The target is ribosome-binding factor A.

Target sequence: MAQLPLDRVEQIGLSAARSVAGPRVRAIKVRVAVDSTDEPAYYLSFLSEPGQAQEAELLLDIAHKVRDGLIASGDESYPYIRLVTPDEWGGP

Starting antibody Fv, numbered sequentially along each chain: VH: QVQLVQSGAEVKKPGSSVKVSCKASGYTFTSSAISWVRQAPGQGLEWMGRIDPEYGSTNYAQKFQGRVTITADKSTSTAYMELSSLRSEDTAVYYCARMGDYPWYYGPMGYWGQGTTVTVSS VL: QSVLTQPPSASGTPGQRVTISCSGSSSNIRLFNVNWYQQLPGTAPKLLIYDNGRPRRGVPDRFSGSKSGTSASLAISGLQSEDEADYYCAAADYSLGTYVFGGGIKLTVL

Computed backbone of the complex, before any changes:
Amino acid sequence: MAQLPLDRVEQIGLSAARSVAGPRVRAIKVRVAVDSTDEPAYYLSFLSEPGQAQEAELLLDIAHKVRDGLIASGDESYPYIRLVTPDEWGGP
Amino acid sequence: QVQLVQSGAEVKKPGSSVKVSCKASGYTFTSSAISWVRQAPGQGLEWMGRIDPEYGSTNYAQKFQGRVTITADKSTSTAYMELSSLRSEDTAVYYCARMGDYPWYYGPMGYWGQGTTVTVSS
Amino acid sequence: QSVLTQPPSASGTPGQRVTISCSGSSSNIRLFNVNWYQQLPGTAPKLLIYDNGRPRRGVPDRFSGSKSGTSASLAISGLQSEDEADYYCAAADYSLGTYVFGGGIKLTVL
Repeated sequence: MAQLPLDRVEQIGLSAARSVAGPRVRAIKVRVAVDSTDEPAYYLSFLSEPGQAQEAELLLDIAHKVRDGLIASGDESYPYIRLVTPDEWGGP
Repeated sequence: QVQLVQSGAEVKKPGSSVKVSCKASGYTFTSSAISWVRQAPGQGLEWMGRIDPEYGSTNYAQKFQGRVTITADKSTSTAYMELSSLRSEDTAVYYCARMGDYPWYYGPMGYWGQGTTVTVSS
Repeated sequence: QSVLTQPPSASGTPGQRVTISCSGSSSNIRLFNVNWYQQLPGTAPKLLIYDNGRPRRGVPDRFSGSKSGTSASLAISGLQSEDEADYYCAAADYSLGTYVFGGGIKLTVL
């Protein structure tokens, strides 16, 4: 299966993250890479408002919804999720 | 080709420590965690812990907390697992495996080392 | 005892379909992807199925995985003698904060 265009991945990712964590998720960066099994992957960083707590269930619910959206569009790449603060946003 | 090559077999006395190495090649070492898994003779797999080599952060299974130390050396692409205060029930094969390292992601372990047999006997 | 429960053994005859179960809870299987590992005698485990139902590259079509609620299943159709192995389910557990293997199941091909 071919990977989606980057703007489609961004659209799917941001929509999924906002459906779980709300509109305080303001932006997304996508890095296209391979994962620890050498399979296609996306590394998604979401810019969030300062003070939003990171909880395992929140991050995993976002990941599951992003993955569902990717699969529905024919992209089997696995999405790895993190929420980042403005201070972290300019970094790698 | 991704490879994880472990140090050789060890025979240890009770009360001592063992340090097993796991040299990784064929991928960017800091892009994945390294997990350690052991298997006593005739028994199942036990996950011991993992390290994120980029930041050095570790996560250990409660059973091994206080006895296990996992480290990584980025310059040699090598992870280490040290288990202290050895007992006879620590006799097992110890494996390292490449694992995903994002927060709360415990991804598949798609690449395993060959295993290191540690025998603890008096 | 693992928080992921597998029966200790299963068996089948060549050509049959066998289903191997893994029972967990809301703190593991419901939340996290389930991975399946095959271990042949005297060898390191190998990843068979990941992300609940995705076969690792090179794994035959006759292996499939699924999950529902707090349980996961590995199905093997067209059973062959080389499928005789130990099989482990694994997932993260939120309450423990770690990765966990099931107790393992020995599959015998009769």

All structures here are computed, so every effect on binding is a prediction rather than a measurement.

## Round 1: heavy 100 and 102

The heavy chain takes tyrosine in place of Gly100, whose backbone hydrogen-bonds to target Ser36, and asparagine in place of Tyr102, which lies against target Tyr43, Tyr80, Ile81 and Arg82. The variant underperforms in silico, leaving the starting design as the incumbent. No reliable pose emerges to explain why.

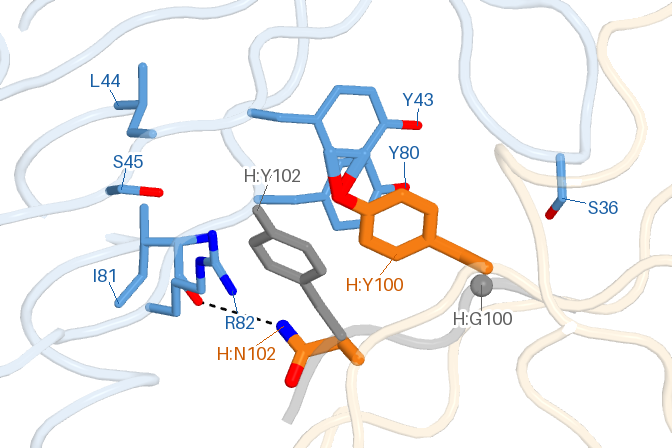
Heavy Tyr100 and Asn102 near target Ser36, Tyr43 and Tyr80, with old side chains gray, new ones orange and target residues blue. Dashes in these pictures mark polar contacts in a single prediction; only those that persist from model to model count as bonds in the text.

## Round 2: heavy 32 and 108

Phenylalanine goes in place of heavy Ser32, which grazes target Ser36, and alanine in place of heavy Pro108, which rests on target Thr37. The pair is predicted to be highly advantageous, and this design becomes the incumbent. In a shifted pose, the new ring meets target Val34, the alanine backbone hydrogen-bonds to target Ser36, and light Tyr50 and Asp51 gain hydrogen bonds. Both the added packing and the backbone NH, which proline lacks, may contribute.

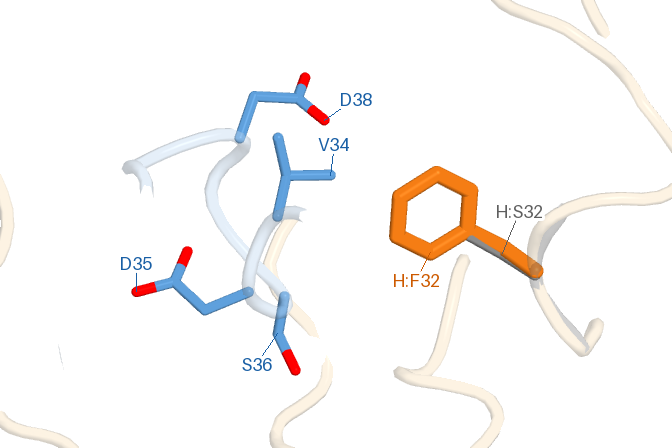
Phenylalanine in place of heavy Ser32, overlaid in the new pose beside target Val34, Asp35 and Ser36.

## Round 3: heavy 100 and 107

The edits are asparagine in place of heavy Gly100, which brushes target Ser36, and glutamate in place of heavy Gly107, which has no consistent partner. The result is a poorer predicted binder. The glutamate settles against target Tyr80 while light Asp51 loses its packing there, suggesting that the acids compete.

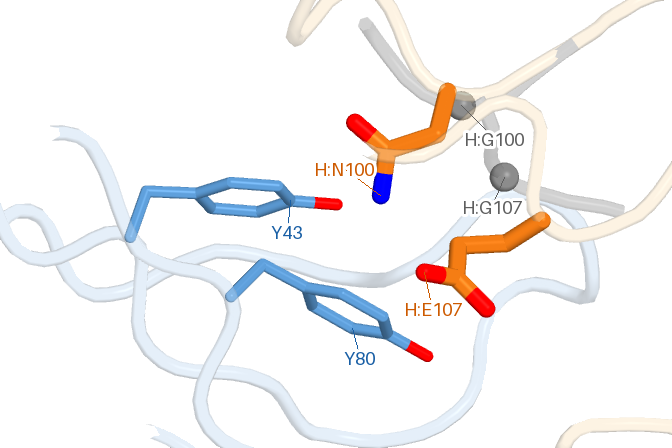
Heavy Asn100 and Glu107, overlaid on the glycines near target Tyr43 and Tyr80.

## Round 4: light 51 and 54

The light chain receives arginine in place of Asp51 and glycine in place of Arg54. Both old residues touch target Tyr78 and hydrogen-bond to target Tyr80, and light Arg54 also forms a salt bridge with target Asp35. The edits are predicted to be harmful. The pose moves and those polar bonds disappear, a likely cause.

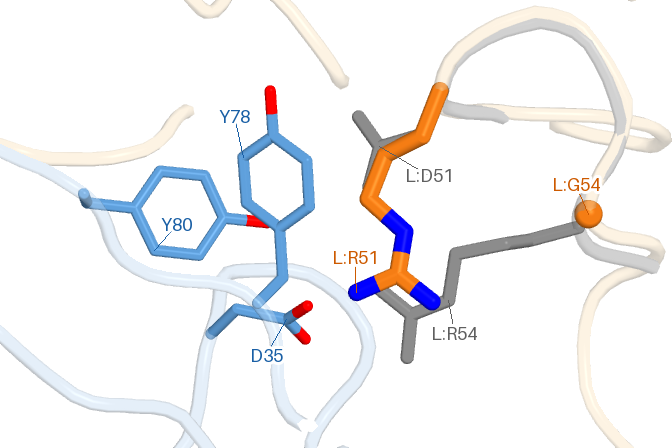
Light Arg51 and Gly54, overlaid on the old residues near target Asp35, Tyr78 and Tyr80.

## Round 5: heavy 102 and light 54

Valine stands in place of heavy Tyr102, now resting on target Tyr43, and asparagine in place of light Arg54, the partner of target Asp35. This variant underperforms severely in silico and has no dependable pose. Short, neutral asparagine cannot form a salt bridge, which may be part of the cost.

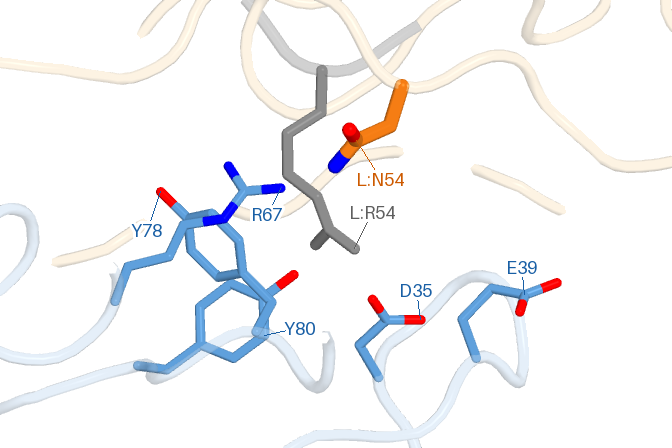
Asparagine in place of light Arg54, near target Asp35, Tyr78 and Tyr80.

## Round 6: light 50 and 51

Asparagine comes in place of light Tyr50, a framework residue that packs and hydrogen-bonds with target Asp35 and Thr37, and serine in place of light Asp51, which touches target Tyr78 and Tyr80. The pair is predicted to be damaging. Both smaller side chains only skim the target, and light Arg54 loses its salt bridge as the pose shifts. These neighbors seem to work together.

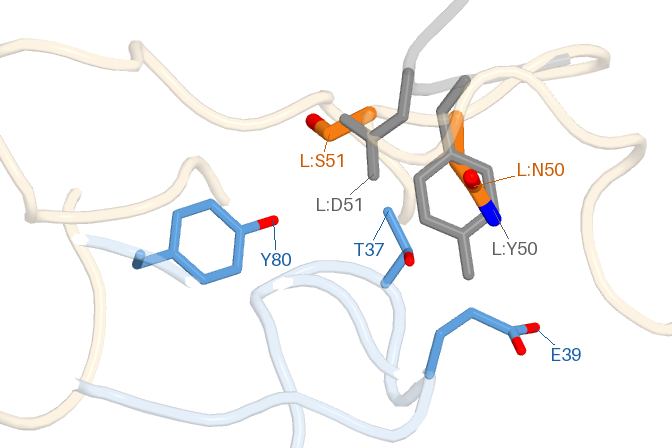
Light Asn50 and Ser51, overlaid on the old residues near target Thr37, Glu39 and Tyr80.

## Round 7: heavy 102 and light 54

Phenylalanine goes in place of heavy Tyr102, beside target Tyr43, and isoleucine in place of light Arg54, which engages target Asp35, Tyr78 and Tyr80. The variant is a poorer predicted binder. The phenylalanine packs more broadly, but isoleucine keeps only target Tyr78. Extra packing apparently cannot repay the lost polar bonds.

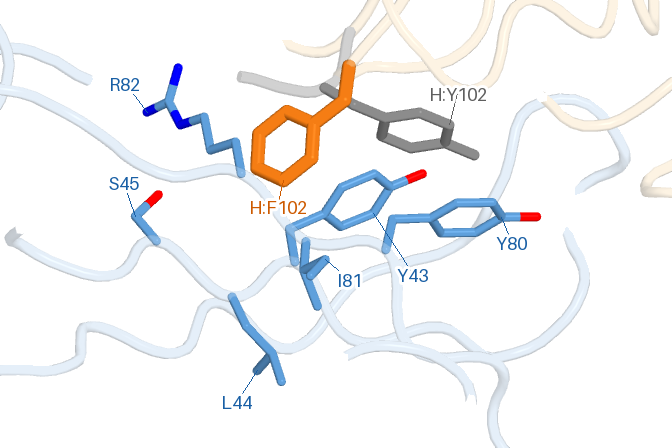
Heavy Phe102, overlaid on the old tyrosine near target Tyr43, Tyr80 and Arg82.

## Round 8: heavy 100 and light 33

This round puts serine in place of heavy Gly100, which grazes target Ser36, and tryptophan in place of light Asn33, currently without a stable contact. It underperforms in silico. The indole reaches target Ala63, His64 and Tyr78, but light Asp51 and Arg54 lose interactions with target Tyr80. Its bulk may unsettle them.

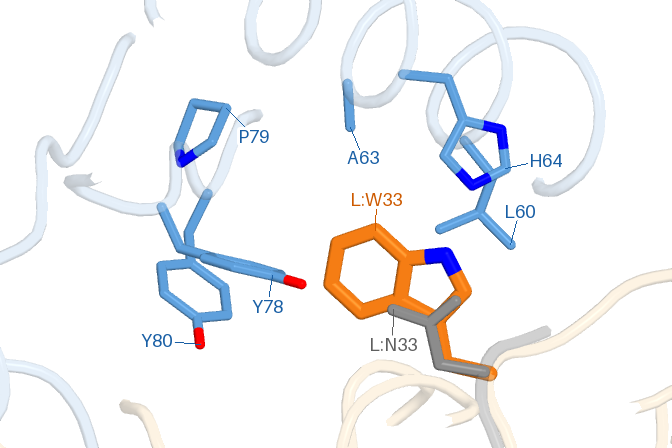
Light Trp33, overlaid on the old asparagine near target Ala63, His64 and Tyr78.

## Round 9: heavy 102 and light 54

Phenylalanine returns in place of heavy Tyr102, on target Tyr43, with serine in place of light Arg54, which pairs with target Asp35. The combination is predicted to be very harmful, and its pose is uncertain. Only light 54 differs from round 7, so serine suits it less than isoleucine, perhaps because it is too small to cover target Tyr78.

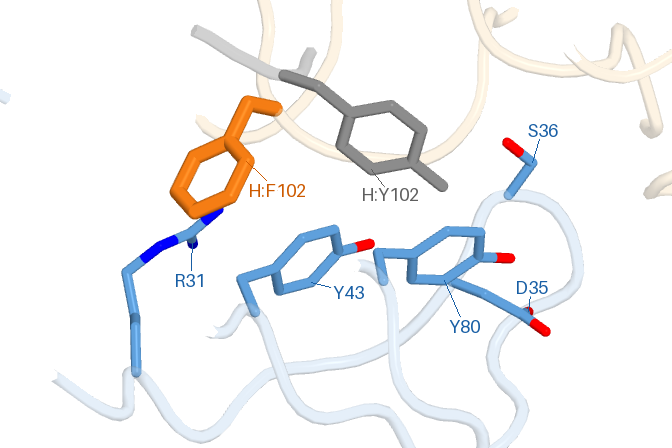
Phenylalanine in place of heavy Tyr102, laid onto the incumbent's pose near target Tyr43 and Tyr80.

## Round 10: heavy 111 and light 57

Proline goes in place of heavy Tyr111, which touches target Thr37 and hydrogen-bonds to target Asp38, and methionine in place of light Arg57, salt-bridged to target Glu39. The result is a far poorer predicted binder, with no trustworthy pose. Neither new side chain can supply the old polar bond, and proline may also distort the backbone.

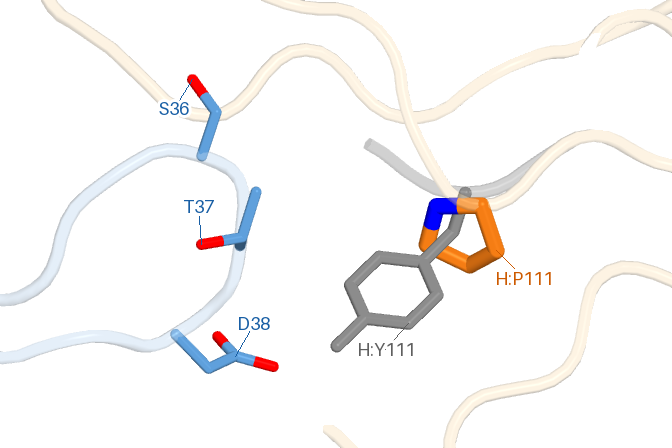
Proline in place of heavy Tyr111, laid onto the incumbent's pose near target Ser36, Thr37 and Asp38.

## Round 11: heavy 102 and light 53

The edits are tryptophan in place of heavy Tyr102, on target Tyr43, and aspartate in place of light Gly53, which has no consistent partner. The variant outperforms in silico and becomes the incumbent. The indole spans target Tyr43 and Arg82, and the aspartate forms a salt bridge with target Arg67. That acid may also ease repulsion between target Arg67 and light Arg54, though neither edit is tested alone.

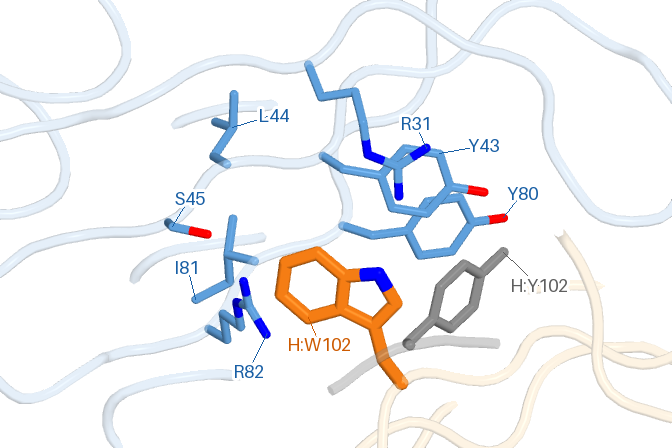
Heavy Trp102, overlaid on the old tyrosine near target Tyr43 and Arg82.

## Round 12: heavy 55 and 102

The heavy chain takes aspartate in place of Tyr55, which brushes target Pro92, and arginine in place of Trp102, which covers target Tyr43 and Arg82. The pair is predicted to be tolerated, ranking about level, and the incumbent stays. Neither new residue holds a contact, but heavy Asp101 gains a salt bridge to target Arg31, possibly offsetting the lost packing.

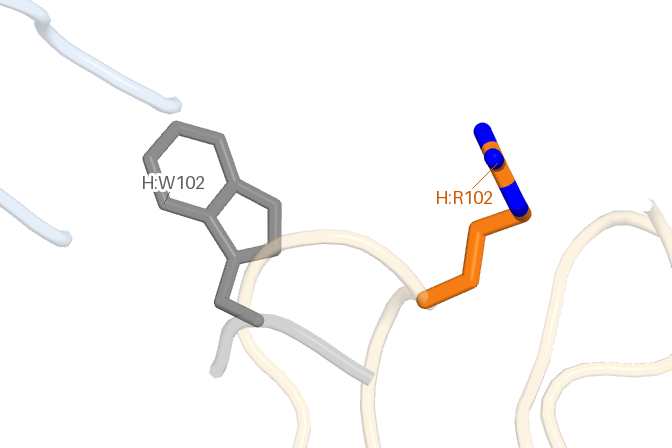
Heavy Arg102, overlaid on the old tryptophan, with no target residue close enough to draw.

## Round 13: heavy 32 and light 53

Valine stands in place of heavy Phe32, now against target Asp35 and Ser36, and glutamate in place of light Asp53, the partner of target Arg67. The edits are predicted to be damaging. Glutamate preserves the salt bridge whereas valine loses contact, making the missing ring the likelier cause.

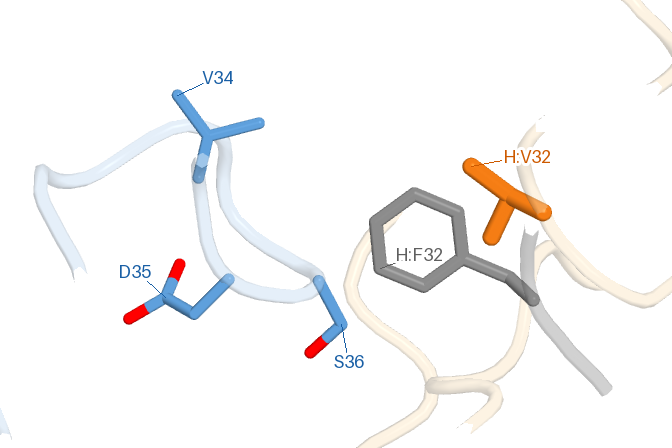
Valine in place of heavy Phe32, near target Val34, Asp35 and Ser36.

## Round 14: heavy 111 and light 33

Asparagine goes in place of heavy Tyr111, which holds target Thr37 and Asp38, and tryptophan in place of light Asn33, now hydrogen-bonded to target Tyr78. The design underperforms greatly in silico. The tryptophan bonds to target His64, but the asparagine merely brushes target Ser36, and light Tyr50 releases target Asp35. Losses along this acidic stretch probably outweigh the gains.

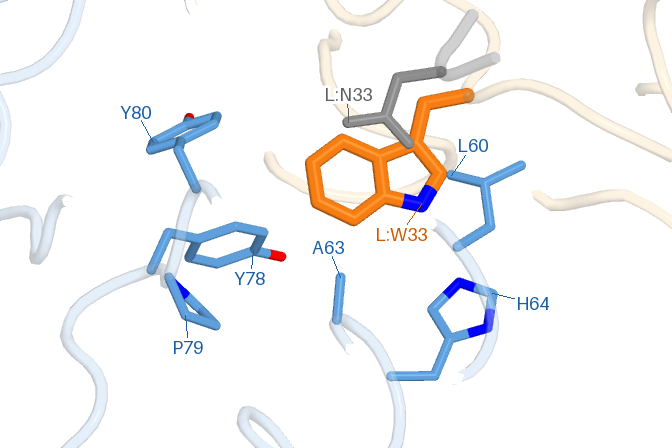
Tryptophan in place of light Asn33, near target Leu60, His64 and Tyr78.

## Round 15: heavy 108 and light 56

Histidine comes in place of heavy Ala108, whose backbone bonds to target Ser36, and glutamine in place of light Arg56, which leans on target Thr37. The pair is predicted to be strongly damaging. Both contacts survive, and histidine adds hydrogen bonds to target Ser36 and Tyr80. It also presses on target Asp35 as light Tyr50 loses its hold there, so crowding may be responsible.

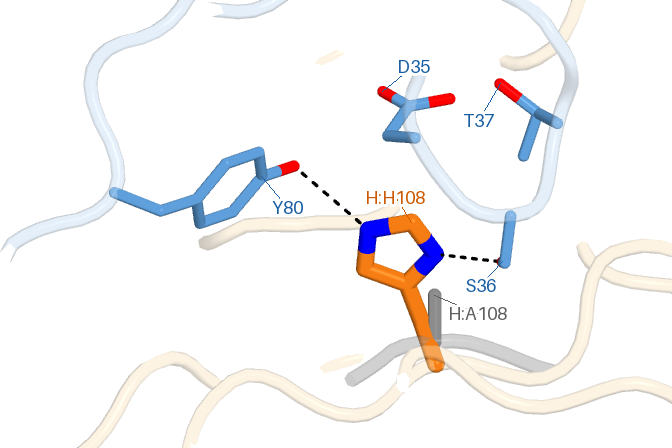
Histidine in place of heavy Ala108, near target Asp35, Ser36 and Tyr80.

## Round 16: heavy 110 and light 31

This round puts alanine in place of heavy Gly110, which skims target Ser36 and Thr37, and isoleucine in place of light Leu31, on target Ala56. The edits are predicted to be harmless but bring no clear gain, so the incumbent remains. Isoleucine keeps the contact, while alanine gains packing on target Thr37 and heavy Tyr111 loses it, plausibly an even trade.

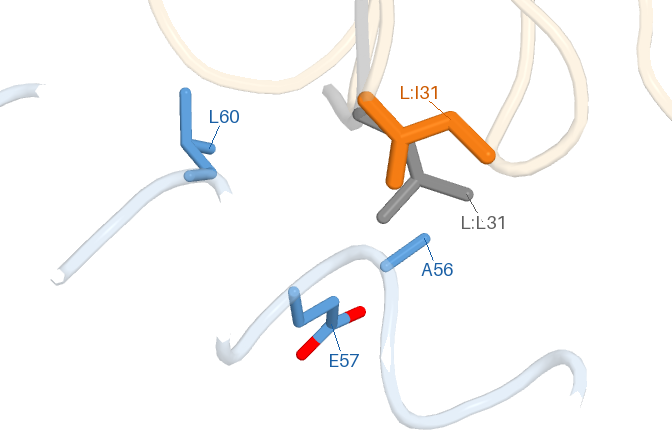
Isoleucine in place of light Leu31, near target Ala56, Glu57 and Leu60.

## Round 17: heavy 32 and 105

The heavy chain receives serine in place of Phe32, which covers target Asp35 and Ser36, and phenylalanine in place of Tyr105, which grazes target Leu59 and Ile81. The variant is a poorer predicted binder. Both new residues make only glancing contact, and heavy Ala108, light Asn33 and light Tyr50 lose hydrogen bonds. As in round 13, removing the ring at heavy 32 is the likelier explanation.

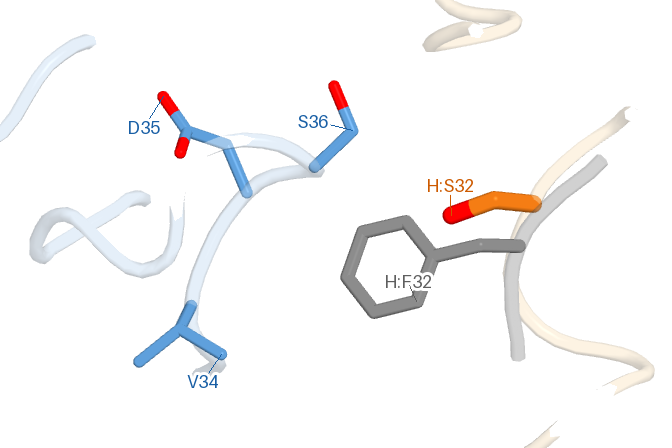
Serine in place of heavy Phe32, near target Val34, Asp35 and Ser36.

## What the predictions favor

The best design is the incumbent from round 11, a far better predicted binder than the start. It carries heavy Phe32, Trp102 and Ala108, and light Asp53.

Final sequence: VH: QVQLVQSGAEVKKPGSSVKVSCKASGYTFTSFAISWVRQAPGQGLEWMGRIDPEYGSTNYAQKFQGRVTITADKSTSTAYMELSSLRSEDTAVYYCARMGDWPWYYGAMGYWGQGTTVTVSS VL: QSVLTQPPSASGTPGQRVTISCSGSSSNIRLFNVNWYQQLPGTAPKLLIYDNDRPRRGVPDRFSGSKSGTSASLAISGLQSEDEADYYCAAADYSLGTYVFGGGIKLTVL

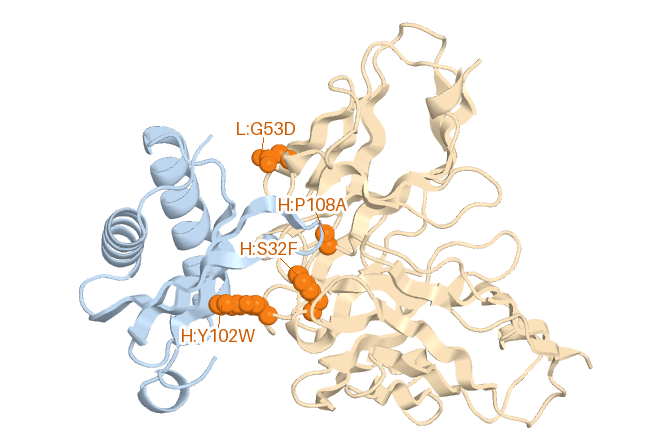
The final complex, with the target pale blue, the binder pale orange and side chains that differ from the start as orange spheres.

The predictions favor a binder that surrounds target Asp35 through Glu39. Aromatic rings at heavy 32, heavy 111 and light 50 pack along this stretch, and a small residue at heavy 108 offers its backbone to target Ser36. Arginines at light 54, heavy 98 and light 57 pair with target Asp35, Asp38 and Glu39, respectively.

Nearby, the models favor hydrogen bonds from light Asn33, Asp51 and Arg54 to target Tyr78 or Tyr80, and an acid at light 53 facing target Arg67. Tryptophan fits heavy 102 but appears replaceable.

Because the edits come in pairs, lessons about single positions remain inferences. The predictions disfavor removing light Arg54 or the rings along the acidic stretch, and enlarging heavy 100, heavy 108 or light 33, even where the larger residue makes new contacts.